The target was a protein from Vibrionaceae containing the C-terminal domain of Tdi1, an immunity protein associated with the type VI secretion system. The site offered aromatic side chains from a helix, a strand and a loop, with acidic residues to one side. The binder was a helical miniprotein of 78 residues.

Target sequence: MKILYSGGLQIRSNHAQERLLNVNTFLDGELAFHNLYREVKASDFPIAQDCFGDQFFIRDNLVVKLNAETGDIDEFGCSWEQFLAWVDEDPIERLSIPNDLDLKVGQLLFAYPPFCTAEGNNACIKAIDGVELIRFHANFAKQINGE

Starting binder sequence: MSKLEELMERLLEIGREVAEKVKNIFGDEYYPAMGEFLNFFFDIIKEAEELGLSDEEKDELRSLFKKMLSREYYFKNQ

Here is the predicted structure of the unmutated complex.
Amino acid sequence: MKILYSGGLQIRSNHAQERLLNVNTFLDGELAFHNLYREVKASDFPIAQDCFGDQFFIRDNLVVKLNAETGDIDEFGCSWEQFLAWVDEDPIERLSIPNDLDLKVGQLLFAYPPFCTAEGNNACIKAIDGVELIRFHANFAKQINGE
Amino acid sequence: MSKLEELMERLLEIGREVAEKVKNIFGDEYYPAMGEFLNFFFDIIKEAEELGLSDEEKDELRSLFKKMLSREYYFKNQ
């Protein structure tokens, strides 16, 4: 596993002890992203996530991003290496990293986005167990989309 | 104002109300507050159906709700 930008980008491995950071947690079974989201394919590889729990997959050698709350897929059209270089040019802007990010391993930020302001940023953001957030987001997205 | 526009305004208004409620909650109370927001969205969609709004008009309401959840929307004020 590799954690960049104090948790702003969390790259999975197949041997991490923390289940949130192990790719195998999300390839099979109840937590497989293709079982949680209609728009995710079984062949999509869950390479990383941002601090809010949006997911990055490799699909046909290109990066796609899942908006965790809505289930929408954004196709970046670039390789993983090109994506990493792009993020590194301005990670705060490109990953929407909030001030004073301090995530513990296994945590993600639960945010209620329509309500955040510059002054209220930390008040609308809470670090919680990342797998529980993934479950919440998947169920929330299903309900928005009438599933 | 059209019926679609009225429903869109109501959706934005409840988003502000949820924001005020969430300011004063901690811990596991975040999930119920977001659940209330989602339930209100379903009530808006049901009302749109009862008023005879088209599938396209209902999709506009869904698109607004998704935009309100967007990090792009709220982090612009950071």
């Amino acid at each position: 596993m590799k954690i960049l930008y104090s948790g702003g980008l969390q790259i999975r491995s197949n041997h991490a002890q923390e289940r949130l950071l192990n790719v195998n947690t999300f390839l099979d079974g109840e937590l497989a992203f293709h079982n949680l989201y209609r728009e995710v394919k079984a062949s999509d590889f869950p390479i990383a996530q941002d601090c809010f729990g949006d997911q990055f997959f490799i699909r046909d050698n290109l990066v796609v991003k899942l908006n965790a709350e809505t289930g929408d897929i954004d196709e970046f059209g670039c390789s993983w290496e090109q994506f990493l270089a792009w993020v590194d040019e301005d990670p705060i802007e490109r990953l929407s990293i909030p001030n004073d990010l301090d995530l513990k391993v296994g945590q993600l930020l639960f945010a209620y986005p329509p309500f955040c302001t510059a002054e209220g940023n930390n008040a609308c953001i809470k670090a919680i167990d990342g797998v529980e957030l993934i479950r919440f987001h998947a169920n929330f997205a299903k309900q928005i989309n009438g599933e | 104002m059209s019926k679609l526009e009225e429903l869109m305004e109501r959706l934005l208004e409840i988003g502000r109300e949820v924001a005020e409620k969430v300011k004063n909650i901690f811990g596991d109370e975040y999930y119920p507050a977001m659940g209330e927001f989602l339930n209100f969205f379903f009530d808006i969609i049901k009302e749109a159906e009862e008023l005879g709004l088209s599938d396209e008009e209902k999709d506009e309401l869904r698109s607004l709700f998704k935009k309100m959840l967007s990090r792009e929307y709220y982090f612009k004020n950071q």

At the start, binder helix 2 lay against target Phe110, Tyr112, Phe136 and Phe140, and helix 1 reached target Tyr112 and Phe115. Helix 3 covered target Phe140 and Ile144, while helix 4 met target Asp54 and Glu69. All structures and binding outcomes here were predicted by computer, and none was measured. Each step was made on the running best, initially the starting design, and compared with it.

## Step 1: positions 34 and 75

Under methionine 34 to isoleucine and phenylalanine 75 to serine, the predicted affinity moved downward, so neither was kept. Met34 in helix 2 had rested against target Phe110, Tyr112 and Phe140, and Phe75 in helix 4 against target Ser96. The variant could not be placed reliably, but the shorter side chains may have left these surfaces uncovered.

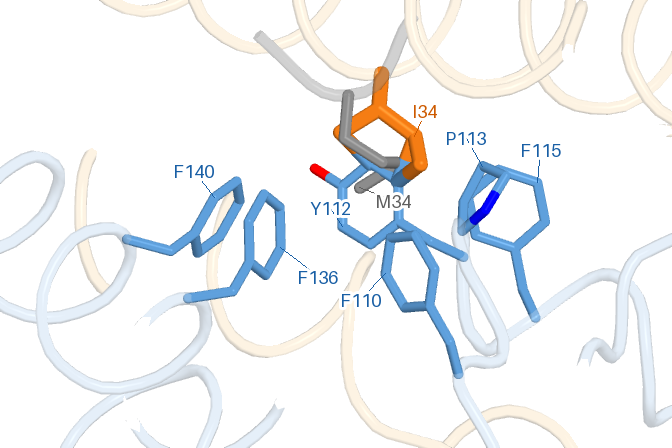
Methionine 34 to isoleucine near target Phe110, Tyr112 and Phe140, with the old side chain gray, the new one orange and target residues blue. Only one of the repeated predictions is pictured each time, with dashes for its possible hydrogen bonds; only those that persist from model to model count as bonds in the text.

## Step 2: positions 34 and 37

After methionine 34 to arginine and phenylalanine 37 to tryptophan, the binder was predicted to bind more loosely and was set aside. Its position on the target was uncertain. Arginine probably brought a charge into the aromatic patch that methionine had occupied, while tryptophan added bulk where binder Phe37 had only grazed target Pro114.

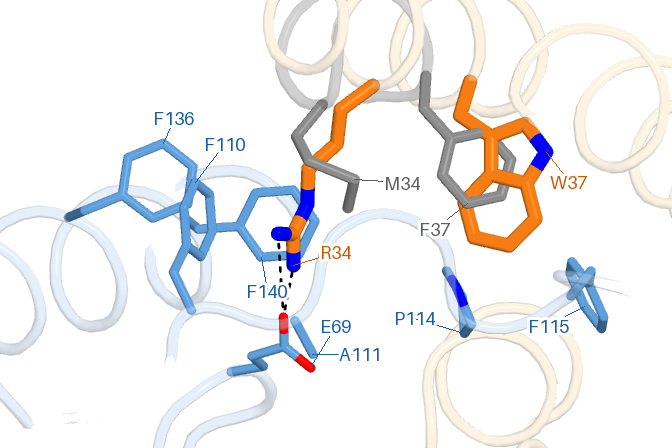
Methionine 34 to arginine and phenylalanine 37 to tryptophan near target Phe110, Pro114 and Phe140.

## Step 3: positions 65 and 78

Adding phenylalanine 65 to tyrosine and glutamine 78 to serine was expected to make binding far weaker, and the starting design stayed. Phe65 in helix 3 had lain against target Phe140 and Ile144, whereas the binder's terminal Gln78 scarcely reached the target. No dependable complex emerged, but burying a hydroxyl among nonpolar groups was a plausible cost.

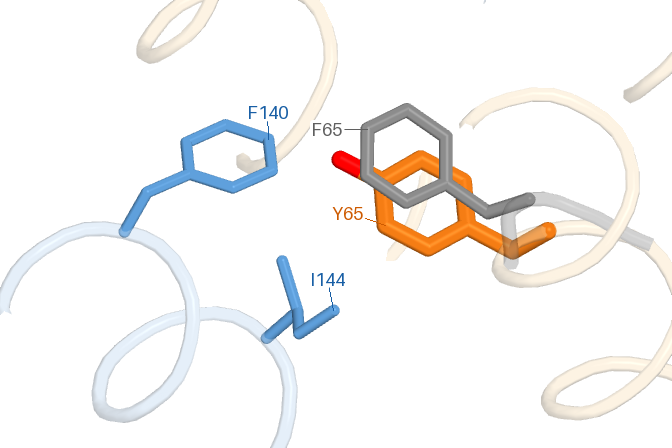
Phenylalanine 65 to tyrosine beside target Phe140 and Ile144.

## Step 4: positions 37, 41 and 69

The variant with phenylalanine 37 to threonine, phenylalanine 41 to isoleucine and leucine 69 to tyrosine behaved as a compromised binder in the prediction and was dropped. Both helix 2 phenylalanines had been marginal contacts, while Leu69 in helix 3 had met target Phe140. Tyrosine may have crowded that spot, although the new geometry was too uncertain to tell.

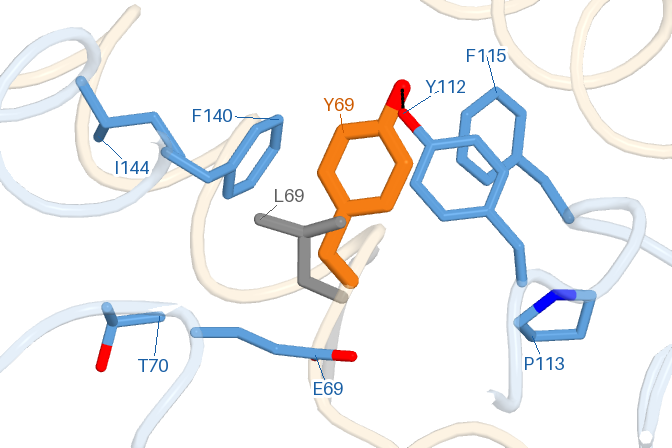
Leucine 69 to tyrosine near target Thr70, Pro113 and Phe140.

## Step 5: positions 22, 69 and 71

Valine 22 to isoleucine, leucine 69 to valine and arginine 71 to lysine amounted to a predicted downgrade and were not retained. Binder Val22 had touched target Tyr112, and binder Arg71 had formed salt bridges with target Asp54 and Glu69. Valine at 69 perhaps fell short of target Phe140, but without a trustworthy complex the cause remained open.

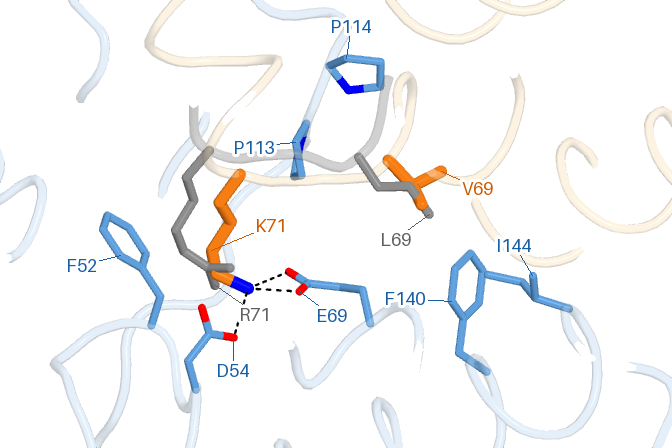
Arginine 71 to lysine and leucine 69 to valine near target Asp54, Glu69 and Phe140.

## Step 6: positions 12, 31 and 42

Taken together, leucine 12 to glutamate, tyrosine 31 to phenylalanine and phenylalanine 42 to aspartate were a large loss for predicted binding, leaving the running best unchanged. Binder Tyr31 had contacted target Phe110, Ile128 and Phe136, binder Phe42 had met target Gln143, and binder Leu12 had no steady partner. The variant found no reliable placement. Exchanging hydrophobic residues for acids may have disturbed the binder's fold or its interface.

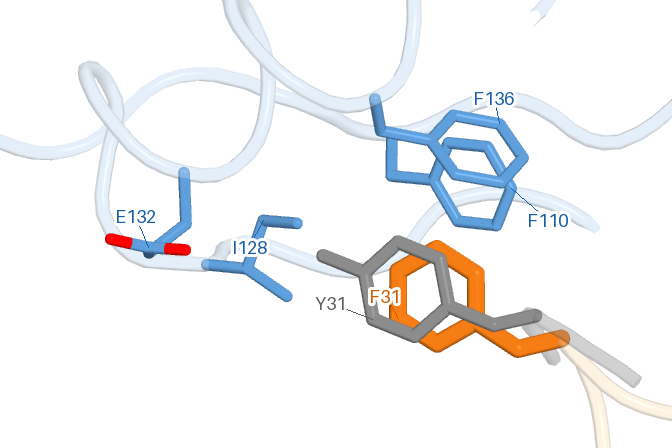
Tyrosine 31 to phenylalanine near target Phe110, Ile128 and Phe136.

## Step 7: positions 18, 35 and 71

Under valine 18 to glutamate, glycine 35 to glutamine and arginine 71 to lysine, the predicted affinity moved upward, giving a new running best. Binder Lys71 kept the salt bridges and the contact with target Phe52, and also reached target Ala111. Binder Glu18 gave up target Phe115 and only brushed Tyr112, while binder Gln35 just reached target Gln143. Replacing glycine may have steadied helix 2, whose Ala33 now met target Tyr112, but no single replacement could be credited.

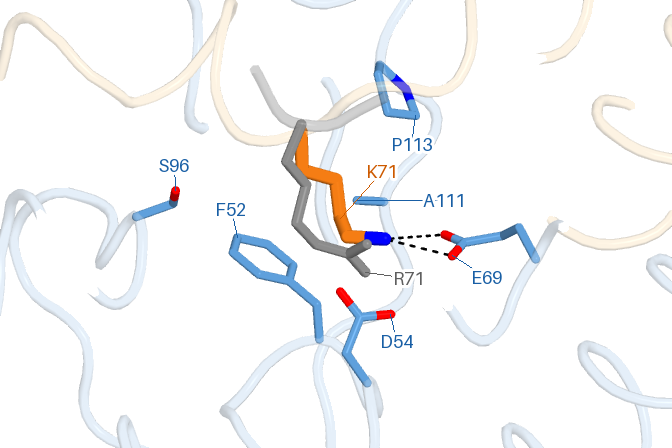
Arginine 71 to lysine near target Phe52, Asp54, Glu69 and Ala111.

## Step 8: positions 22 and 31

After valine 22 to asparagine and tyrosine 31 to phenylalanine, the binder was predicted to bind far more tightly, and both were carried forward. Binder Asn22 hydrogen-bonded to target Tyr112, as did binder Glu18, and binder Ile25 settled against the same residue. In the preceding design, Tyr31 had engaged only target Phe136; phenylalanine also reached target Phe110 and Ile128. Losing the hydroxyl probably suited this nonpolar patch, which suggested that the other replacements had caused the loss in step 6.

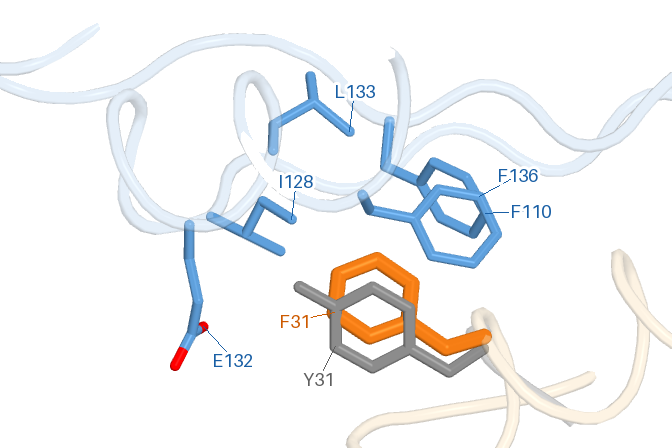
Tyrosine 31 to phenylalanine among target Phe110, Ile128, Leu133 and Phe136.

## Step 9: positions 31 and 69

Adding phenylalanine 31 to tyrosine and leucine 69 to isoleucine was expected to weaken binding, so the step 8 design stayed. Binder Tyr31 again met only target Phe136, and binder Glu18 lost its hydrogen bond to target Tyr112. Binder Ile69 kept target Phe140 while trading Pro113 for Thr70. The restored hydroxyl seemed the likelier cause.

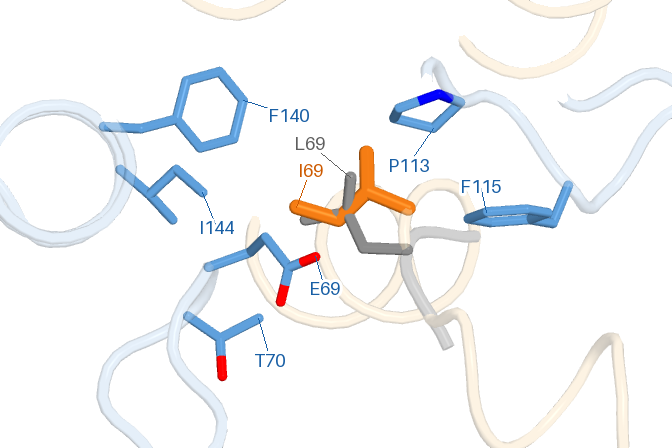
Leucine 69 to isoleucine near target Thr70, Pro113 and Phe140.

## Step 10: positions 31, 34 and 62

The variant with phenylalanine 31 to isoleucine, methionine 34 to tryptophan and arginine 62 to tyrosine was modelled as a severely compromised binder and was discarded. Binder Ile31 retained only target Phe136, and binder Trp34 kept the aromatic contacts but lost target Pro113. Binder Tyr62 lacked arginine's hydrogen bond to the backbone of target Ile144, and binder Lys66 let go of target Ile144 and Asn145. Helices 2 and 3 both appeared to have loosened their hold.

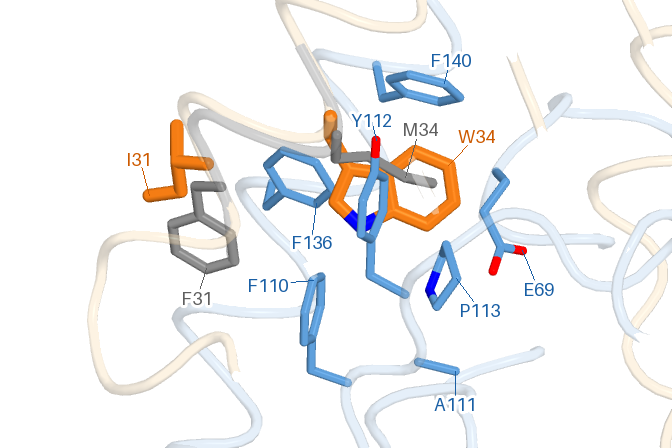
Methionine 34 to tryptophan and phenylalanine 31 to isoleucine near target Phe110, Tyr112, Phe136 and Phe140.

## Step 11: positions 30, 68 and 72

Tyrosine 30 to tryptophan, methionine 68 to tyrosine and glutamate 72 to glutamine amounted to a steep predicted downgrade, and none was kept. Binder Trp30 held target Phe110 but lost Lys126. Binder Met68 had touched target Pro114 and Cys116 and shared a backbone hydrogen bond with target Phe115; tyrosine merely leaned on Phe115. Binder Gln72 stayed peripheral. Contacts with target Tyr112 and Phe140 were lost elsewhere, suggesting that the larger rings had shifted the binder.

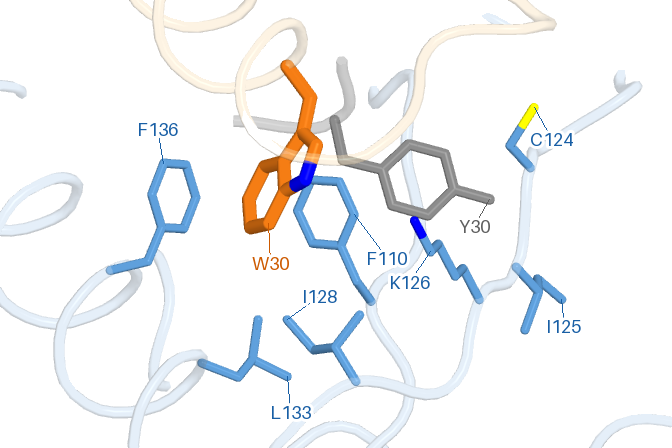
Tyrosine 30 to tryptophan near target Phe110, Cys124 and Lys126.

## Step 12: positions 18, 42 and 69

Taken together, glutamate 18 to aspartate, phenylalanine 42 to leucine and leucine 69 to isoleucine were a gain for predicted binding, and this variant became the running best. The shorter binder Asp18 both hydrogen-bonded to and lay against target Tyr112, although binder Asn22 lost its own hydrogen bond there. Binder Leu42 kept target Gln143, and binder Ile69 met target Thr70, Pro114 and Phe140. Binder Ala19 and Phe31 gained target Pro113 and Leu133, respectively. A closer overall fit may have been responsible, since Ile69 had also appeared in the weaker variant of step 9.

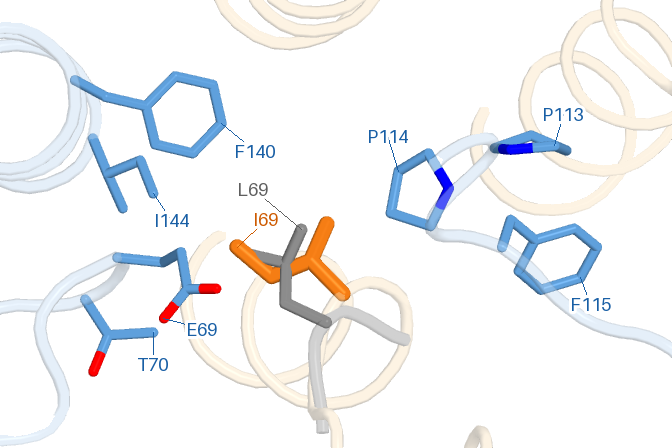
Leucine 69 to isoleucine near target Thr70, Pro114 and Phe140.

## Step 13: positions 30 and 31

Under tyrosine 30 to glutamate and phenylalanine 31 to tyrosine, the computed affinity moved downward, and the step 12 design stayed. Binder Glu30 touched target Phe110 and Cys124 but lost Lys126, forming no salt bridge despite the opposite charge. Binder Tyr31 lost target Leu133, again consistent with a hydroxyl fitting poorly there, and helix 1 shed some packing.

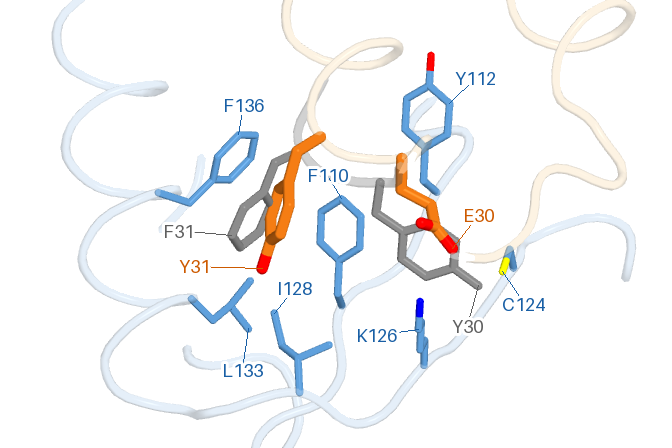
Phenylalanine 31 to tyrosine and tyrosine 30 to glutamate near target Phe110, Lys126, Leu133 and Phe136.

## Step 14: positions 22, 41 and 65

After asparagine 22 to aspartate, phenylalanine 41 to tyrosine and phenylalanine 65 to valine, the binder was predicted to bind far more loosely and was rejected. Binder Asp22 gained a hydrogen bond to target Tyr112, as did binder Tyr41 to the backbone of target Ile144. However, binder Val65 no longer reached target Phe140, and binder Asp18 and Ile25 lost their packing against target Tyr112. The new hydrogen bonds apparently could not repay the lost packing.

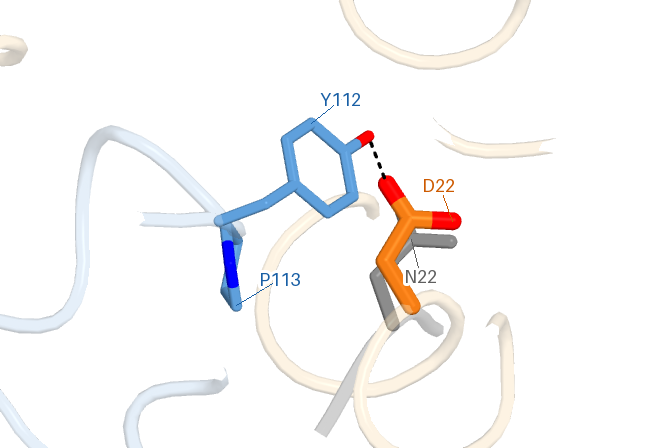
Asparagine 22 to aspartate beside target Tyr112 and Pro113.

## Step 15: positions 71 and 75

Adding lysine 71 to methionine and phenylalanine 75 to serine was expected to make binding weaker, so neither was retained. Methionine resembled lysine in length but lacked its charge, and the salt bridges to target Asp54 and Glu69 disappeared. Serine lost the ring's contacts with target Phe52 and Ser96. Either change could have loosened helix 4 from the target.

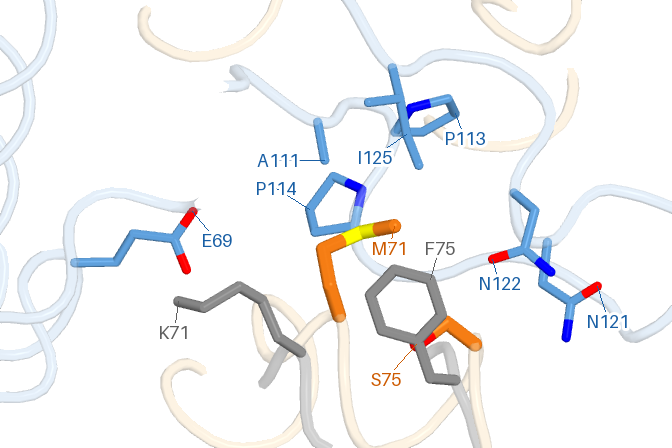
Lysine 71 to methionine and phenylalanine 75 to serine near target Glu69, Ala111 and Pro113.

## Step 16: positions 16, 19 and 74

The variant with arginine 16 to lysine, alanine 19 to methionine and tyrosine 74 to lysine behaved as a compromised binder in the prediction and was not kept. Binder Lys16 largely withdrew from target Phe115, which binder Met19 now reached. Binder Lys74 exchanged target Cys116 and Ala123 for Pro114 and a hydrogen bond to the Ala111 backbone. Binder Asp18 and Ile25 lost some packing. These mixed changes did not clearly explain the result.

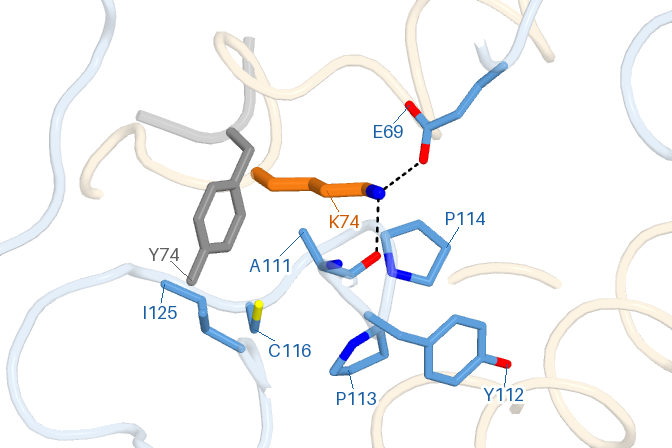
Tyrosine 74 to lysine near target Ala111, Pro114 and Cys116.

## What the target favored

The best design overall came from step 12 and was predicted to bind far better than the start. It carried the replacements of steps 7, 8 and 12, leaving Asp18, Asn22, Phe31, Gln35, Leu42, Ile69 and Lys71.

Final binder sequence: MSKLEELMERLLEIGREDAEKNKNIFGDEYFPAMQEFLNFFLDIIKEAEELGLSDEEKDELRSLFKKMISKEYYFKNQ

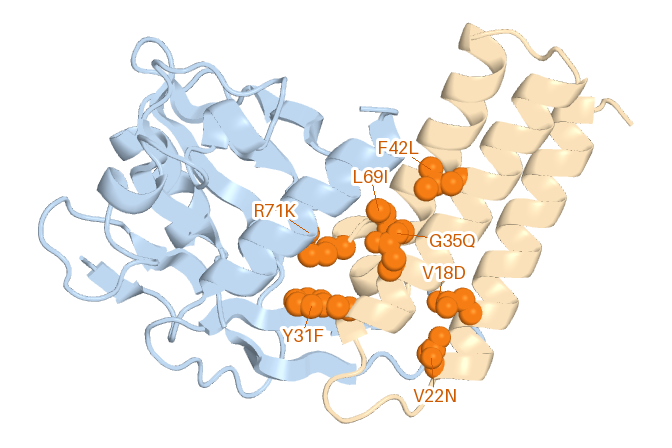
The final complex, with the target pale blue, the binder pale orange and side chains that differ from the start as orange spheres.

Because every step combined replacements, the preferences of individual positions remained inferences. The predictions favored a nonpolar center: binder Phe31 against target Phe110, Ile128, Leu133 and Phe136, the flexible binder Met34 among the target's aromatic rings, and binder Leu38, Phe65 and Ile69 around target Phe140.

Around that center, they favored short polar side chains at binder positions 18 and 22 facing target Tyr112, with binder Tyr30, Met68, Tyr74 and Phe75 covering the edges. The best design also kept positive residues where they had partners: binder Lys71 with target Asp54 and Glu69, binder Lys66 with target Asp72, and binder Arg62 with the backbone of target Ile144.

The predictions argued against a hydroxyl at binder position 31 or 65, smaller side chains at those positions or at 75, and charge, branching or extra bulk at 34. They also disfavored variants with bulkier aromatic residues at 30, 68 or 69, those without the charge at 71, and those that gained hydrogen bonds at the expense of nonpolar packing.